# Nanobody variants against a Characoidei CARD domain-containing protein

The target is a CARD domain-containing protein from Characoidei.

Target sequence: LSADELSKVRLELIARVSEAVLKDVIDGLRSSNPPVLTGREANQILQANQVQEDRVGQLVDMVYNKGDVASVLMISILEQKDKHLTEKLDPEVKMNFKLQNNIFPC

Starting nanobody, numbered sequentially along the chain: QVQLQESGGGLVQPGGSLRLSCAASGTASRLLGIGWYRQAPGKERELVASIFGEGITFYAESVEGRFTISRDNVKNTLYLQMNSLKPEDTAMYYCRDELSRSWGQGTQVTVSS

Every structure and effect reported here comes from computational prediction, not from measurement.

## 1. p.Leu99Phe

Binder Leu99, in CDR3, only grazes target Val72. With phenylalanine here, predicted affinity is about the same, and the starting design remains the reference. The ring packs against target Leu1 and Ser2, apparently trading one marginal contact for others.

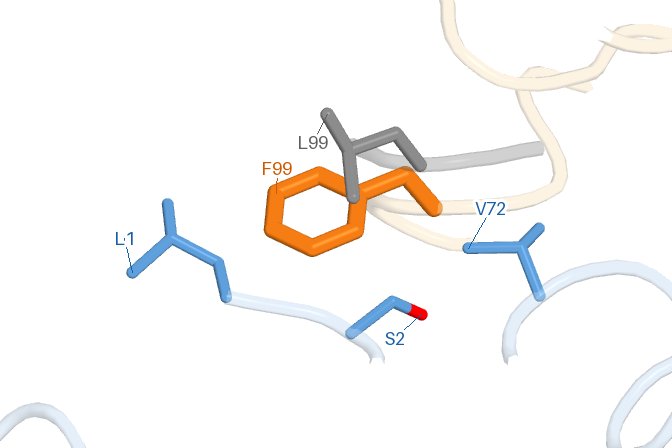
Close-up of p.Leu99Phe with target Leu1, Ser2 and Val72, showing the old side chain in gray, the new one in orange and target residues in blue. Only one of the repeated predictions is pictured each time, with dashes for its possible hydrogen bonds; the text follows the consensus of the predictions, so the two can differ.

## 2. p.Arg96Gln

Binder Arg96, in CDR3, forms a salt bridge with target Glu79. The variant performs on a par with the reference in silico and is not retained. Gln96 has no persistent contact, so either the bridge contributes little or gains elsewhere offset it, such as binder Leu32 packing on target Asp68.

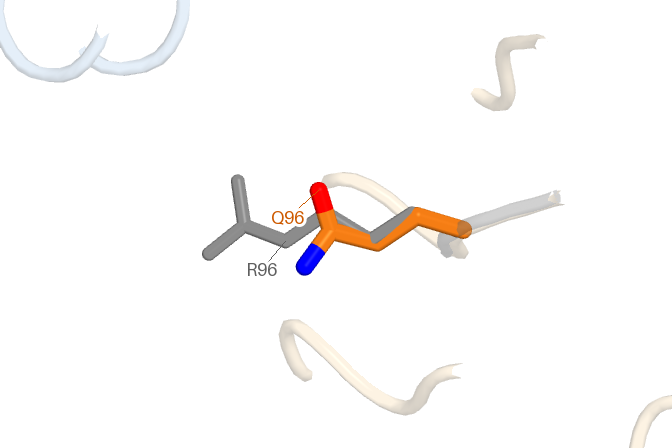
Close-up of p.Arg96Gln, with no target residue near enough to draw.

## 3. p.Phe52Asp

Binder Phe52, in CDR2, rests on target Val72, Leu73 and Ser76. Aspartate makes predicted affinity far lower, and no reliable binding mode emerges. Burying a charge against this largely nonpolar helical surface is probably costly.

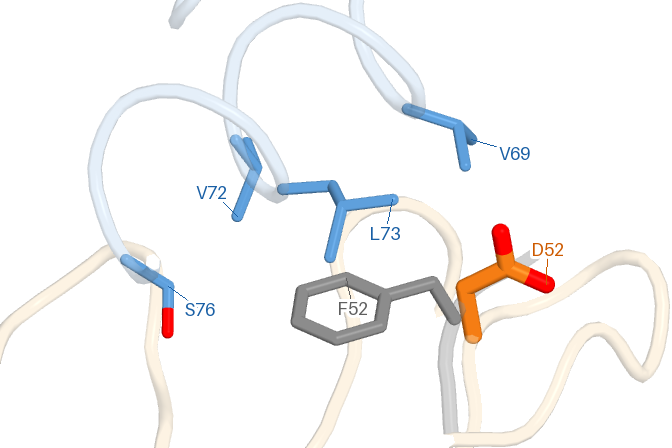
Close-up of p.Phe52Asp with target Val69, Val72, Leu73 and Ser76.

## 4. p.Leu99Tyr

Tyrosine replaces binder Leu99 and its glancing contact with target Val72. Predicted affinity is essentially unchanged, and the reference stands. Tyr99 packs on target Phe97 and Lys98 and hydrogen-bonds to the backbone of target Lys98, Leu99 and Gln100. Why these additions bring no benefit is unclear.

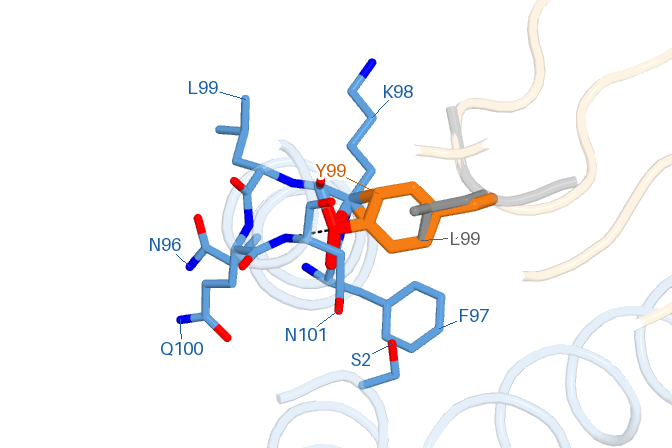
Close-up of p.Leu99Tyr with target Phe97, Lys98, Leu99, Gln100 and nearby residues.

## 5. p.Phe52Leu

Leucine replaces the binder ring that covers target Val72, Leu73 and Ser76. The variant matches the reference in silico without displacing it. Leu52 packs on target Val69, Val72 and Leu73, while binder Phe58 moves from target Ser31 to Leu73 and binder Ile56 loses target Val36. A sizeable aliphatic side chain thus seems able to stand in for the ring.

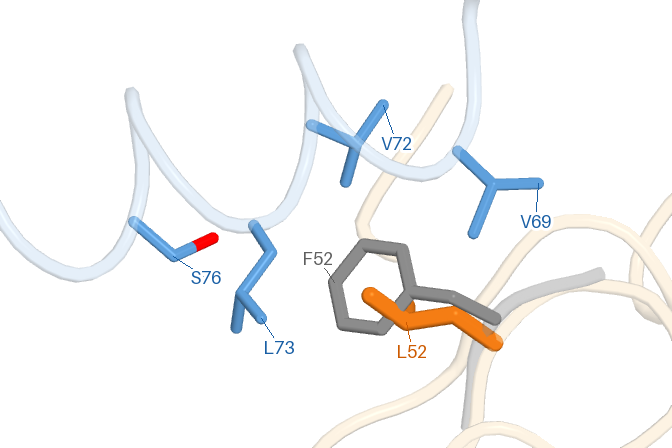
Close-up of p.Phe52Leu with target Val69, Val72, Leu73 and Ser76.

## 6. p.Phe58Asp

Binder Phe58, in CDR2, lies against target Ser31. The aspartate variant underperforms severely in silico and cannot be placed with confidence. Although that neighbor is polar, the site likely needs nonpolar bulk and offers little to compensate a carboxylate.

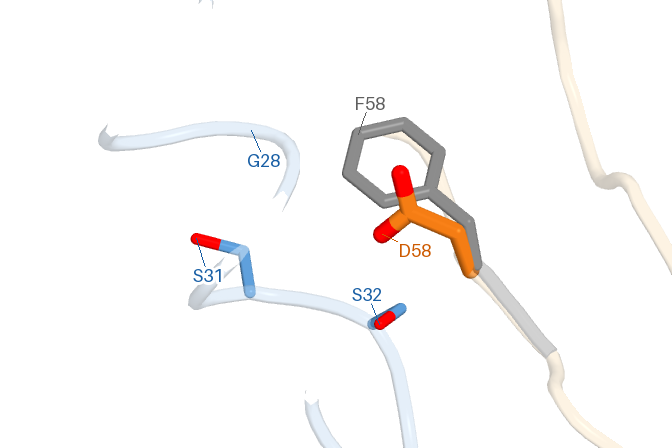
Close-up of p.Phe58Asp with target Gly28, Ser31 and Ser32.

## 7. p.Phe52Gln

Glutamine takes the place of binder Phe52 over target Val72, Leu73 and Ser76. Predicted affinity is much lower, with no dependable pose. Since a neutral amide fares as poorly as aspartate, polarity appears to be a problem even without charge.

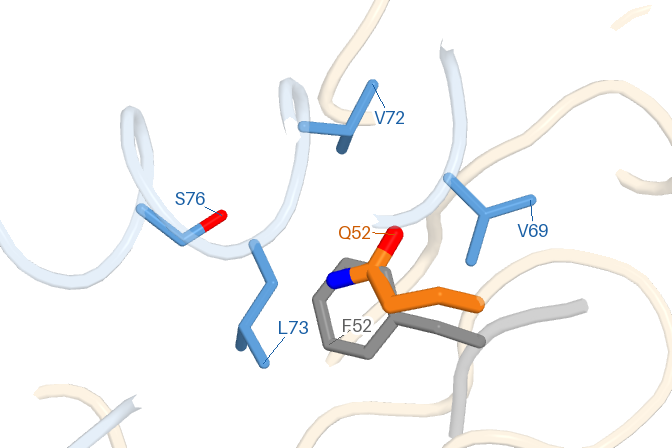
Close-up of p.Phe52Gln with target Val69, Val72, Leu73 and Ser76.

## 8. p.Phe58Leu

Binder Phe58, which contacts target Ser31, becomes leucine. This variant outperforms the reference in silico and becomes the new reference. Leu58 keeps the Ser31 contact and also reaches target Ile77. The smaller, more flexible side chain probably fits better between these helical residues while keeping the site nonpolar.

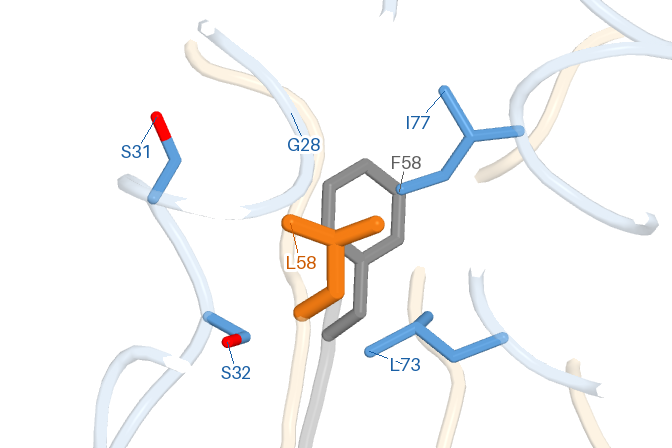
Close-up of p.Phe58Leu with target Gly28, Ser31, Ser32, Leu73 and Ile77.

## 9. p.Ile56Trp/p.Arg96Asn/p.Ser100His/p.Arg101Leu

Binder Ile56, in CDR2, packs on target Pro34 and Val36. In CDR3, Arg96 pairs with target Glu79, Ser100 has no stable contact, and Arg101 forms salt bridges with target Glu5 and Glu79 while packing on Phe97. The combination has far lower predicted affinity and no credible pose. Tryptophan may crowd the target loop, or losing both arginines may matter, but the effects cannot be separated.

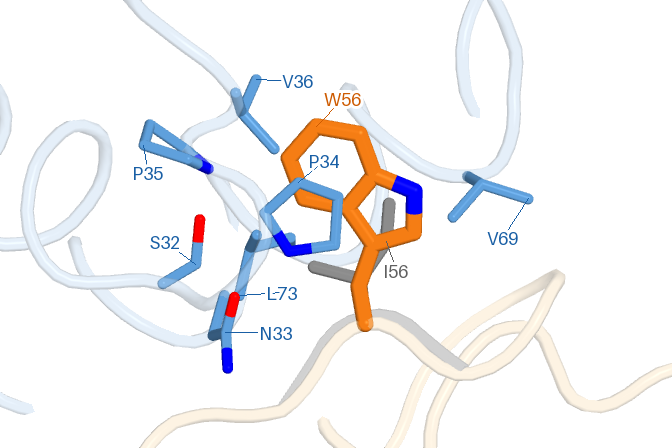
Close-up of p.Ile56Trp with target Asn33, Pro34, Pro35, Val36 and nearby residues.

## 10. p.Ile56Thr

Threonine replaces binder Ile56, which contacts target Pro34 and Val36. The variant underperforms in silico. Thr56 keeps Pro34 but loses Val36, and a new hydrogen bond from binder Tyr37 to target Gln80 does not make up the difference. The shorter, more polar side chain probably covers this nonpolar part of the loop less well.

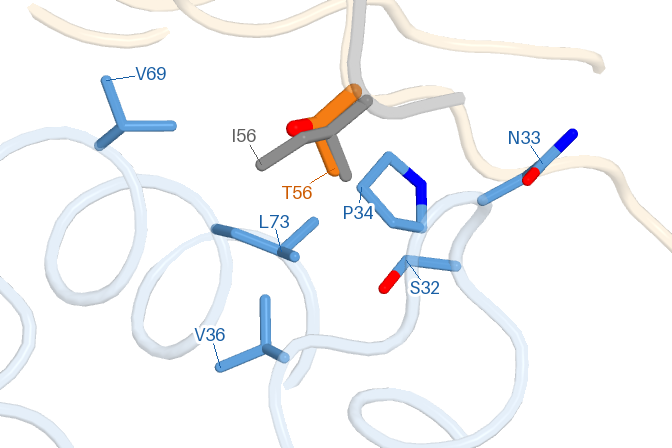
Close-up of p.Ile56Thr with target Asn33, Pro34, Val36 and nearby residues.

## 11. p.Ala28Ser

Binder Ala28, in CDR1, makes no lasting contact with the target. Serine leaves predicted affinity about level, so the p.Phe58Leu design remains the reference. Ser28 also stays clear of the target, which likely explains the indifference.

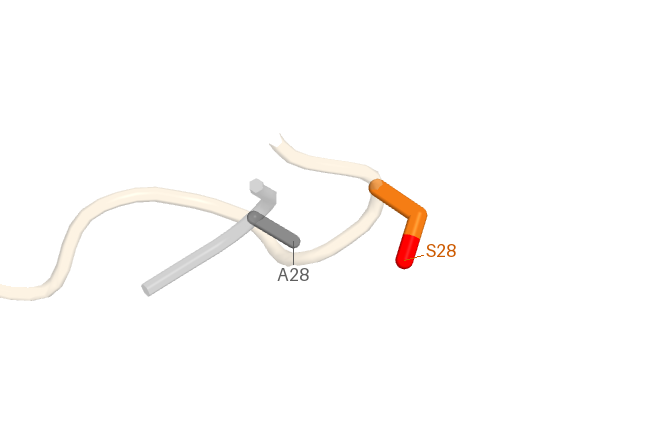
Close-up of p.Ala28Ser, with no target residue near enough to draw.

## 12. p.Ser100Gly

Binder Ser100 sits in CDR3 without a stable target partner. The glycine variant performs comparably in silico and is not kept. Gly100 gains no contact, although the pose shifts and binder Leu99 packs on target Val72. The serine side chain appears dispensable.

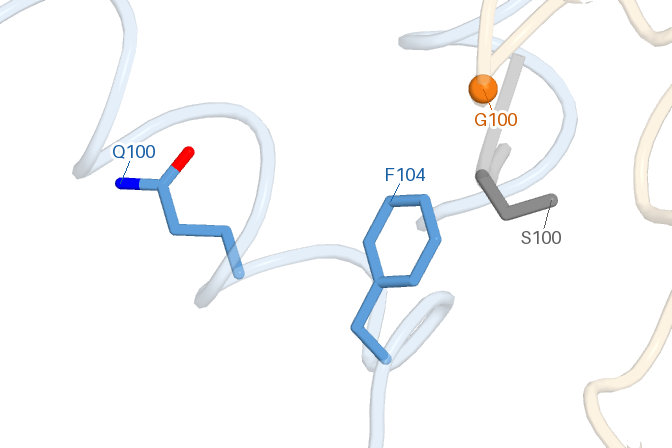
Close-up of p.Ser100Gly with target Gln100 and Phe104.

## 13. p.Phe52Ile/p.Arg96Tyr/p.Ser100Trp/p.Arg101His

These mutations alter binder Phe52 on the target's Val72 patch, Arg96 at target Glu79, the non-contacting Ser100, and Arg101 at target Glu5, Glu79 and Phe97. Predicted affinity is far lower, and the complex has no well-defined arrangement. Isoleucine may fit poorly at position 52, or three new rings may crowd CDR3, but no single cause is isolated.

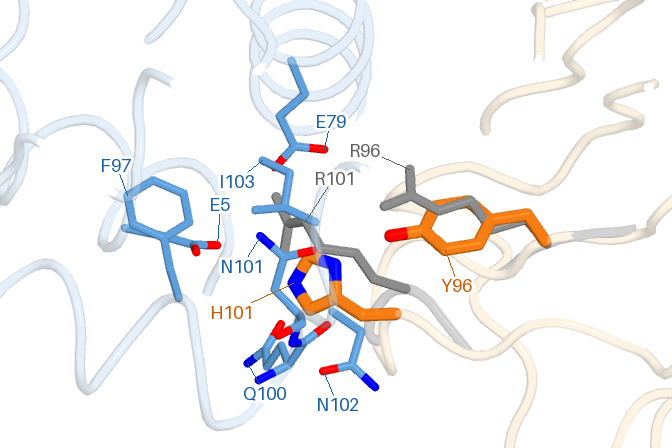
Close-up of p.Arg101His and p.Arg96Tyr with target Glu5, Glu79, Phe97 and nearby residues.

## 14. p.Ala28Ser/p.Arg30Ser/p.Ser100Thr/p.Arg101Gly

Binder Ala28 and Arg30 in CDR1 and Ser100 in CDR3 lack stable contacts, whereas Arg101 engages target Glu5, Glu79 and Phe97. Predicted affinity is higher, and all four mutations join p.Phe58Leu in the new reference.

None of the new residues holds a steady contact. Instead the pose shifts: binder Glu98 and Leu99 gain backbone hydrogen bonds to target Lys98, and binder Leu99 packs on target Leu99. Removing a long side chain may let CDR3 settle closer, but no one mutation can be credited, and p.Ala28Ser alone is neutral.

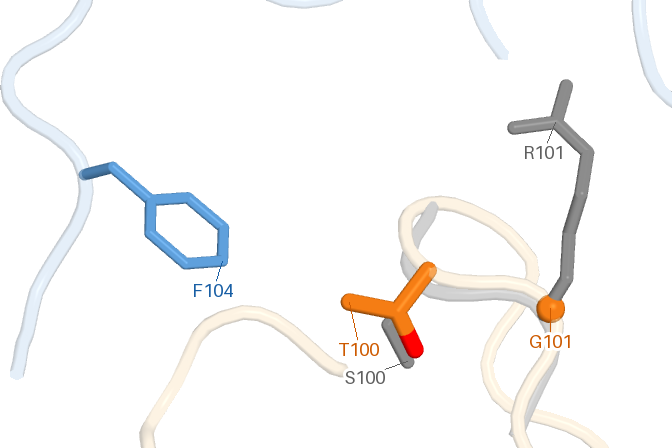
Close-up of p.Arg101Gly and p.Ser100Thr with target Phe104.

## 15. p.Ser29Lys/p.Phe52Met/p.Leu99Pro/p.Thr100Val

In the reference, binder Ser29 touches target Phe104, Phe52 covers the Val72 patch, and Thr100 has no steady partner. Binder Leu99 packs on target Met95, Lys98, Leu99 and Phe104 and makes a backbone hydrogen bond to Lys98. The variant underperforms by a wide margin in silico, leaving the pose unresolved. Proline lacks an amide hydrogen and constrains the backbone, so it could disrupt this CDR3 contact, though the other mutations may also contribute.

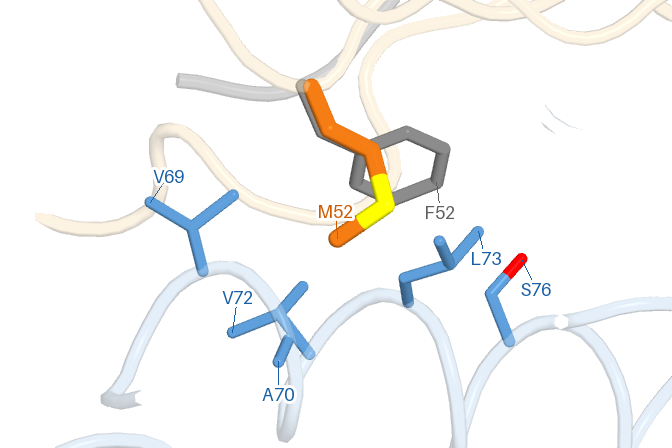
Close-up of p.Phe52Met with target Val69, Ala70, Val72, Leu73 and Ser76.

## 16. p.Phe52Val

Valine replaces binder Phe52 against target Val72, Leu73 and Ser76. The result is much lower predicted affinity and no trustworthy pose. Nonpolar character alone seems insufficient: valine is shorter than leucine and branches next to the backbone, so it probably cannot fill the site.

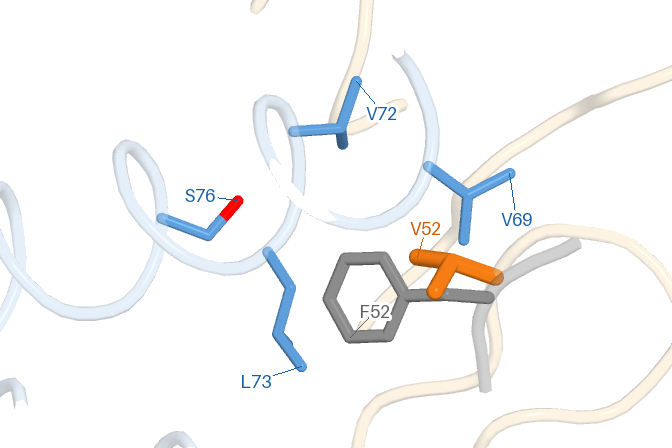
Close-up of p.Phe52Val with target Val69, Val72, Leu73 and Ser76.

## 17. p.Phe52Leu/p.Ile56Tyr/p.Glu98Leu/p.Leu99Ile

Binder Phe52 covers the target's Val72 patch, Ile56 meets target Pro34 and Val36, and Leu99 lies among target Met95, Lys98, Leu99 and Phe104. Binder Glu98 hydrogen-bonds to target Ser76 and, through its backbone, to Lys98, while sitting near the like-charged Glu79. In silico, the variant underperforms heavily and has no convincing binding mode. Leu52 is tolerated alone in the starting design, which casts suspicion on the other mutations or their combination. As in variant 9, a large ring at position 56 is one candidate.

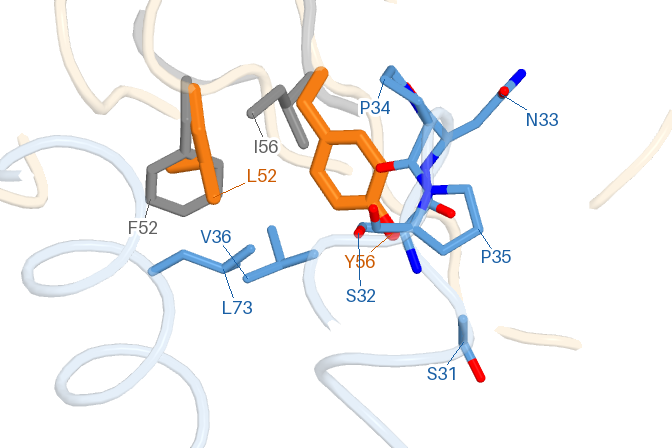
Close-up of p.Ile56Tyr and p.Phe52Leu with target Pro34, Val36, Leu73 and nearby residues.

## 18. p.Ser28Gly

Binder Ser28 has no persistent target contact. Glycine makes no appreciable difference to predicted affinity, and the reference is kept. Gly28 likewise stays off the interface, and new packing of binder Leu32 on target Asp68 brings no evident gain.

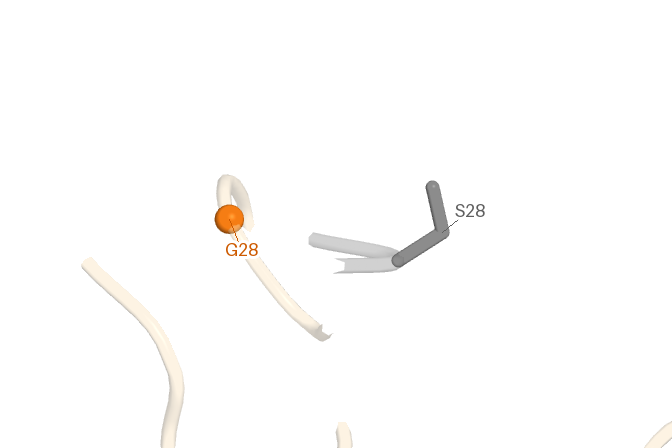
Close-up of p.Ser28Gly, with no target residue near enough to draw.

## 19. p.Leu32Tyr/p.Phe52Tyr/p.Leu58Ile/p.Glu98Leu

Binder Leu32, in CDR1, packs on target Val72, Phe52 on Val72, Leu73 and Ser76, and Leu58 on Ser31 and Ile77. Binder Glu98 hydrogen-bonds to target Ser76 and Lys98, close to Glu79. The variant underperforms in silico and is not adopted.

Tyr32 adds target Asp68, Tyr52 keeps its packing and hydrogen-bonds to Ser76, and Ile58 contacts Ser32, Leu73 and Ile77. Leu98 keeps the backbone bond to target Lys98 and removes the charge repulsion, but loses the Ser76 bond. These contacts do not clearly explain the decline.

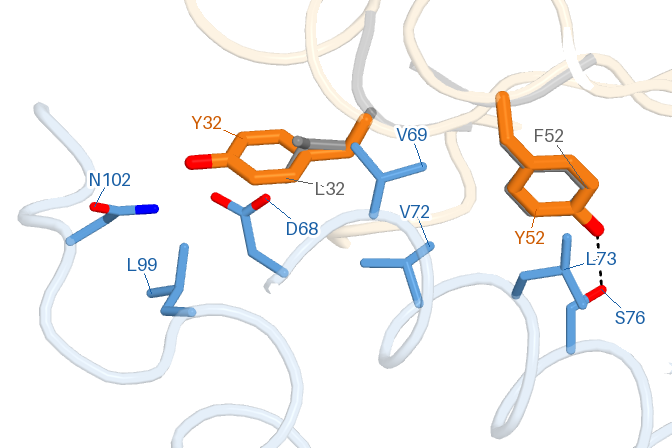
Close-up of p.Phe52Tyr and p.Leu32Tyr with target Asp68, Val72, Leu73, Ser76 and nearby residues.

## Final design and what the predictions favor

The best design is variant 14, which carries p.Ala28Ser/p.Arg30Ser/p.Phe58Leu/p.Ser100Thr/p.Arg101Gly. Its predicted affinity is far higher than that of the starting nanobody, and its interface is modelled with moderate confidence.

Final sequence: QVQLQESGGGLVQPGGSLRLSCAASGTSSSLLGIGWYRQAPGKERELVASIFGEGITLYAESVEGRFTISRDNVKNTLYLQMNSLKPEDTAMYYCRDELTGSWGQGTQVTVSS

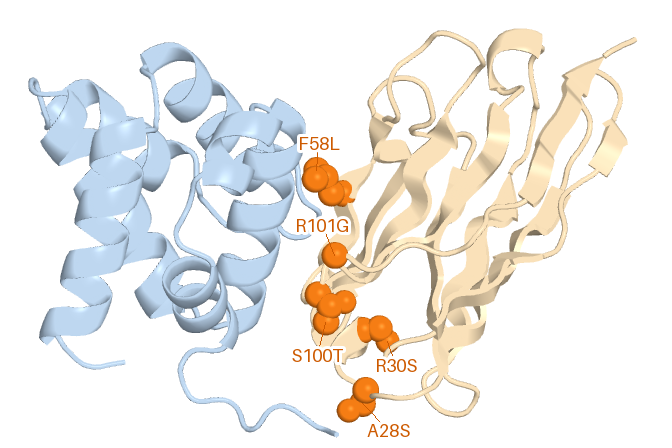
The final complex, with the target in pale blue, the binder in pale orange and side chains that differ from the start as orange spheres.

The predictions favor an interface built on three nonpolar CDR2 residues. Binder position 52 needs a sizeable hydrophobic side chain, phenylalanine or leucine, over target Val72 and Leu73. Position 58 does best with leucine, which reaches target Ser31 and Ile77. Position 56 prefers isoleucine to threonine against target Pro34 and Val36, beside a backbone hydrogen bond between binder Thr57 and target Asn33.

In CDR3, the favored arrangement has binder Glu98 and Leu99 making backbone bonds to target Lys98, with Leu99 also packing against target Met95, Leu99 and Phe104. Salt bridges appear less important: Arg96 can give way to glutamine in the starting design, and the best design lacks Arg101. Small residues are interchangeable at binder positions 28 and 100.

The predictions argue against aspartate at position 52 or 58, glutamine or valine at 52, and threonine at 56. Large aromatics at 56 and proline at 99 also warrant caution, although they appear only alongside other mutations.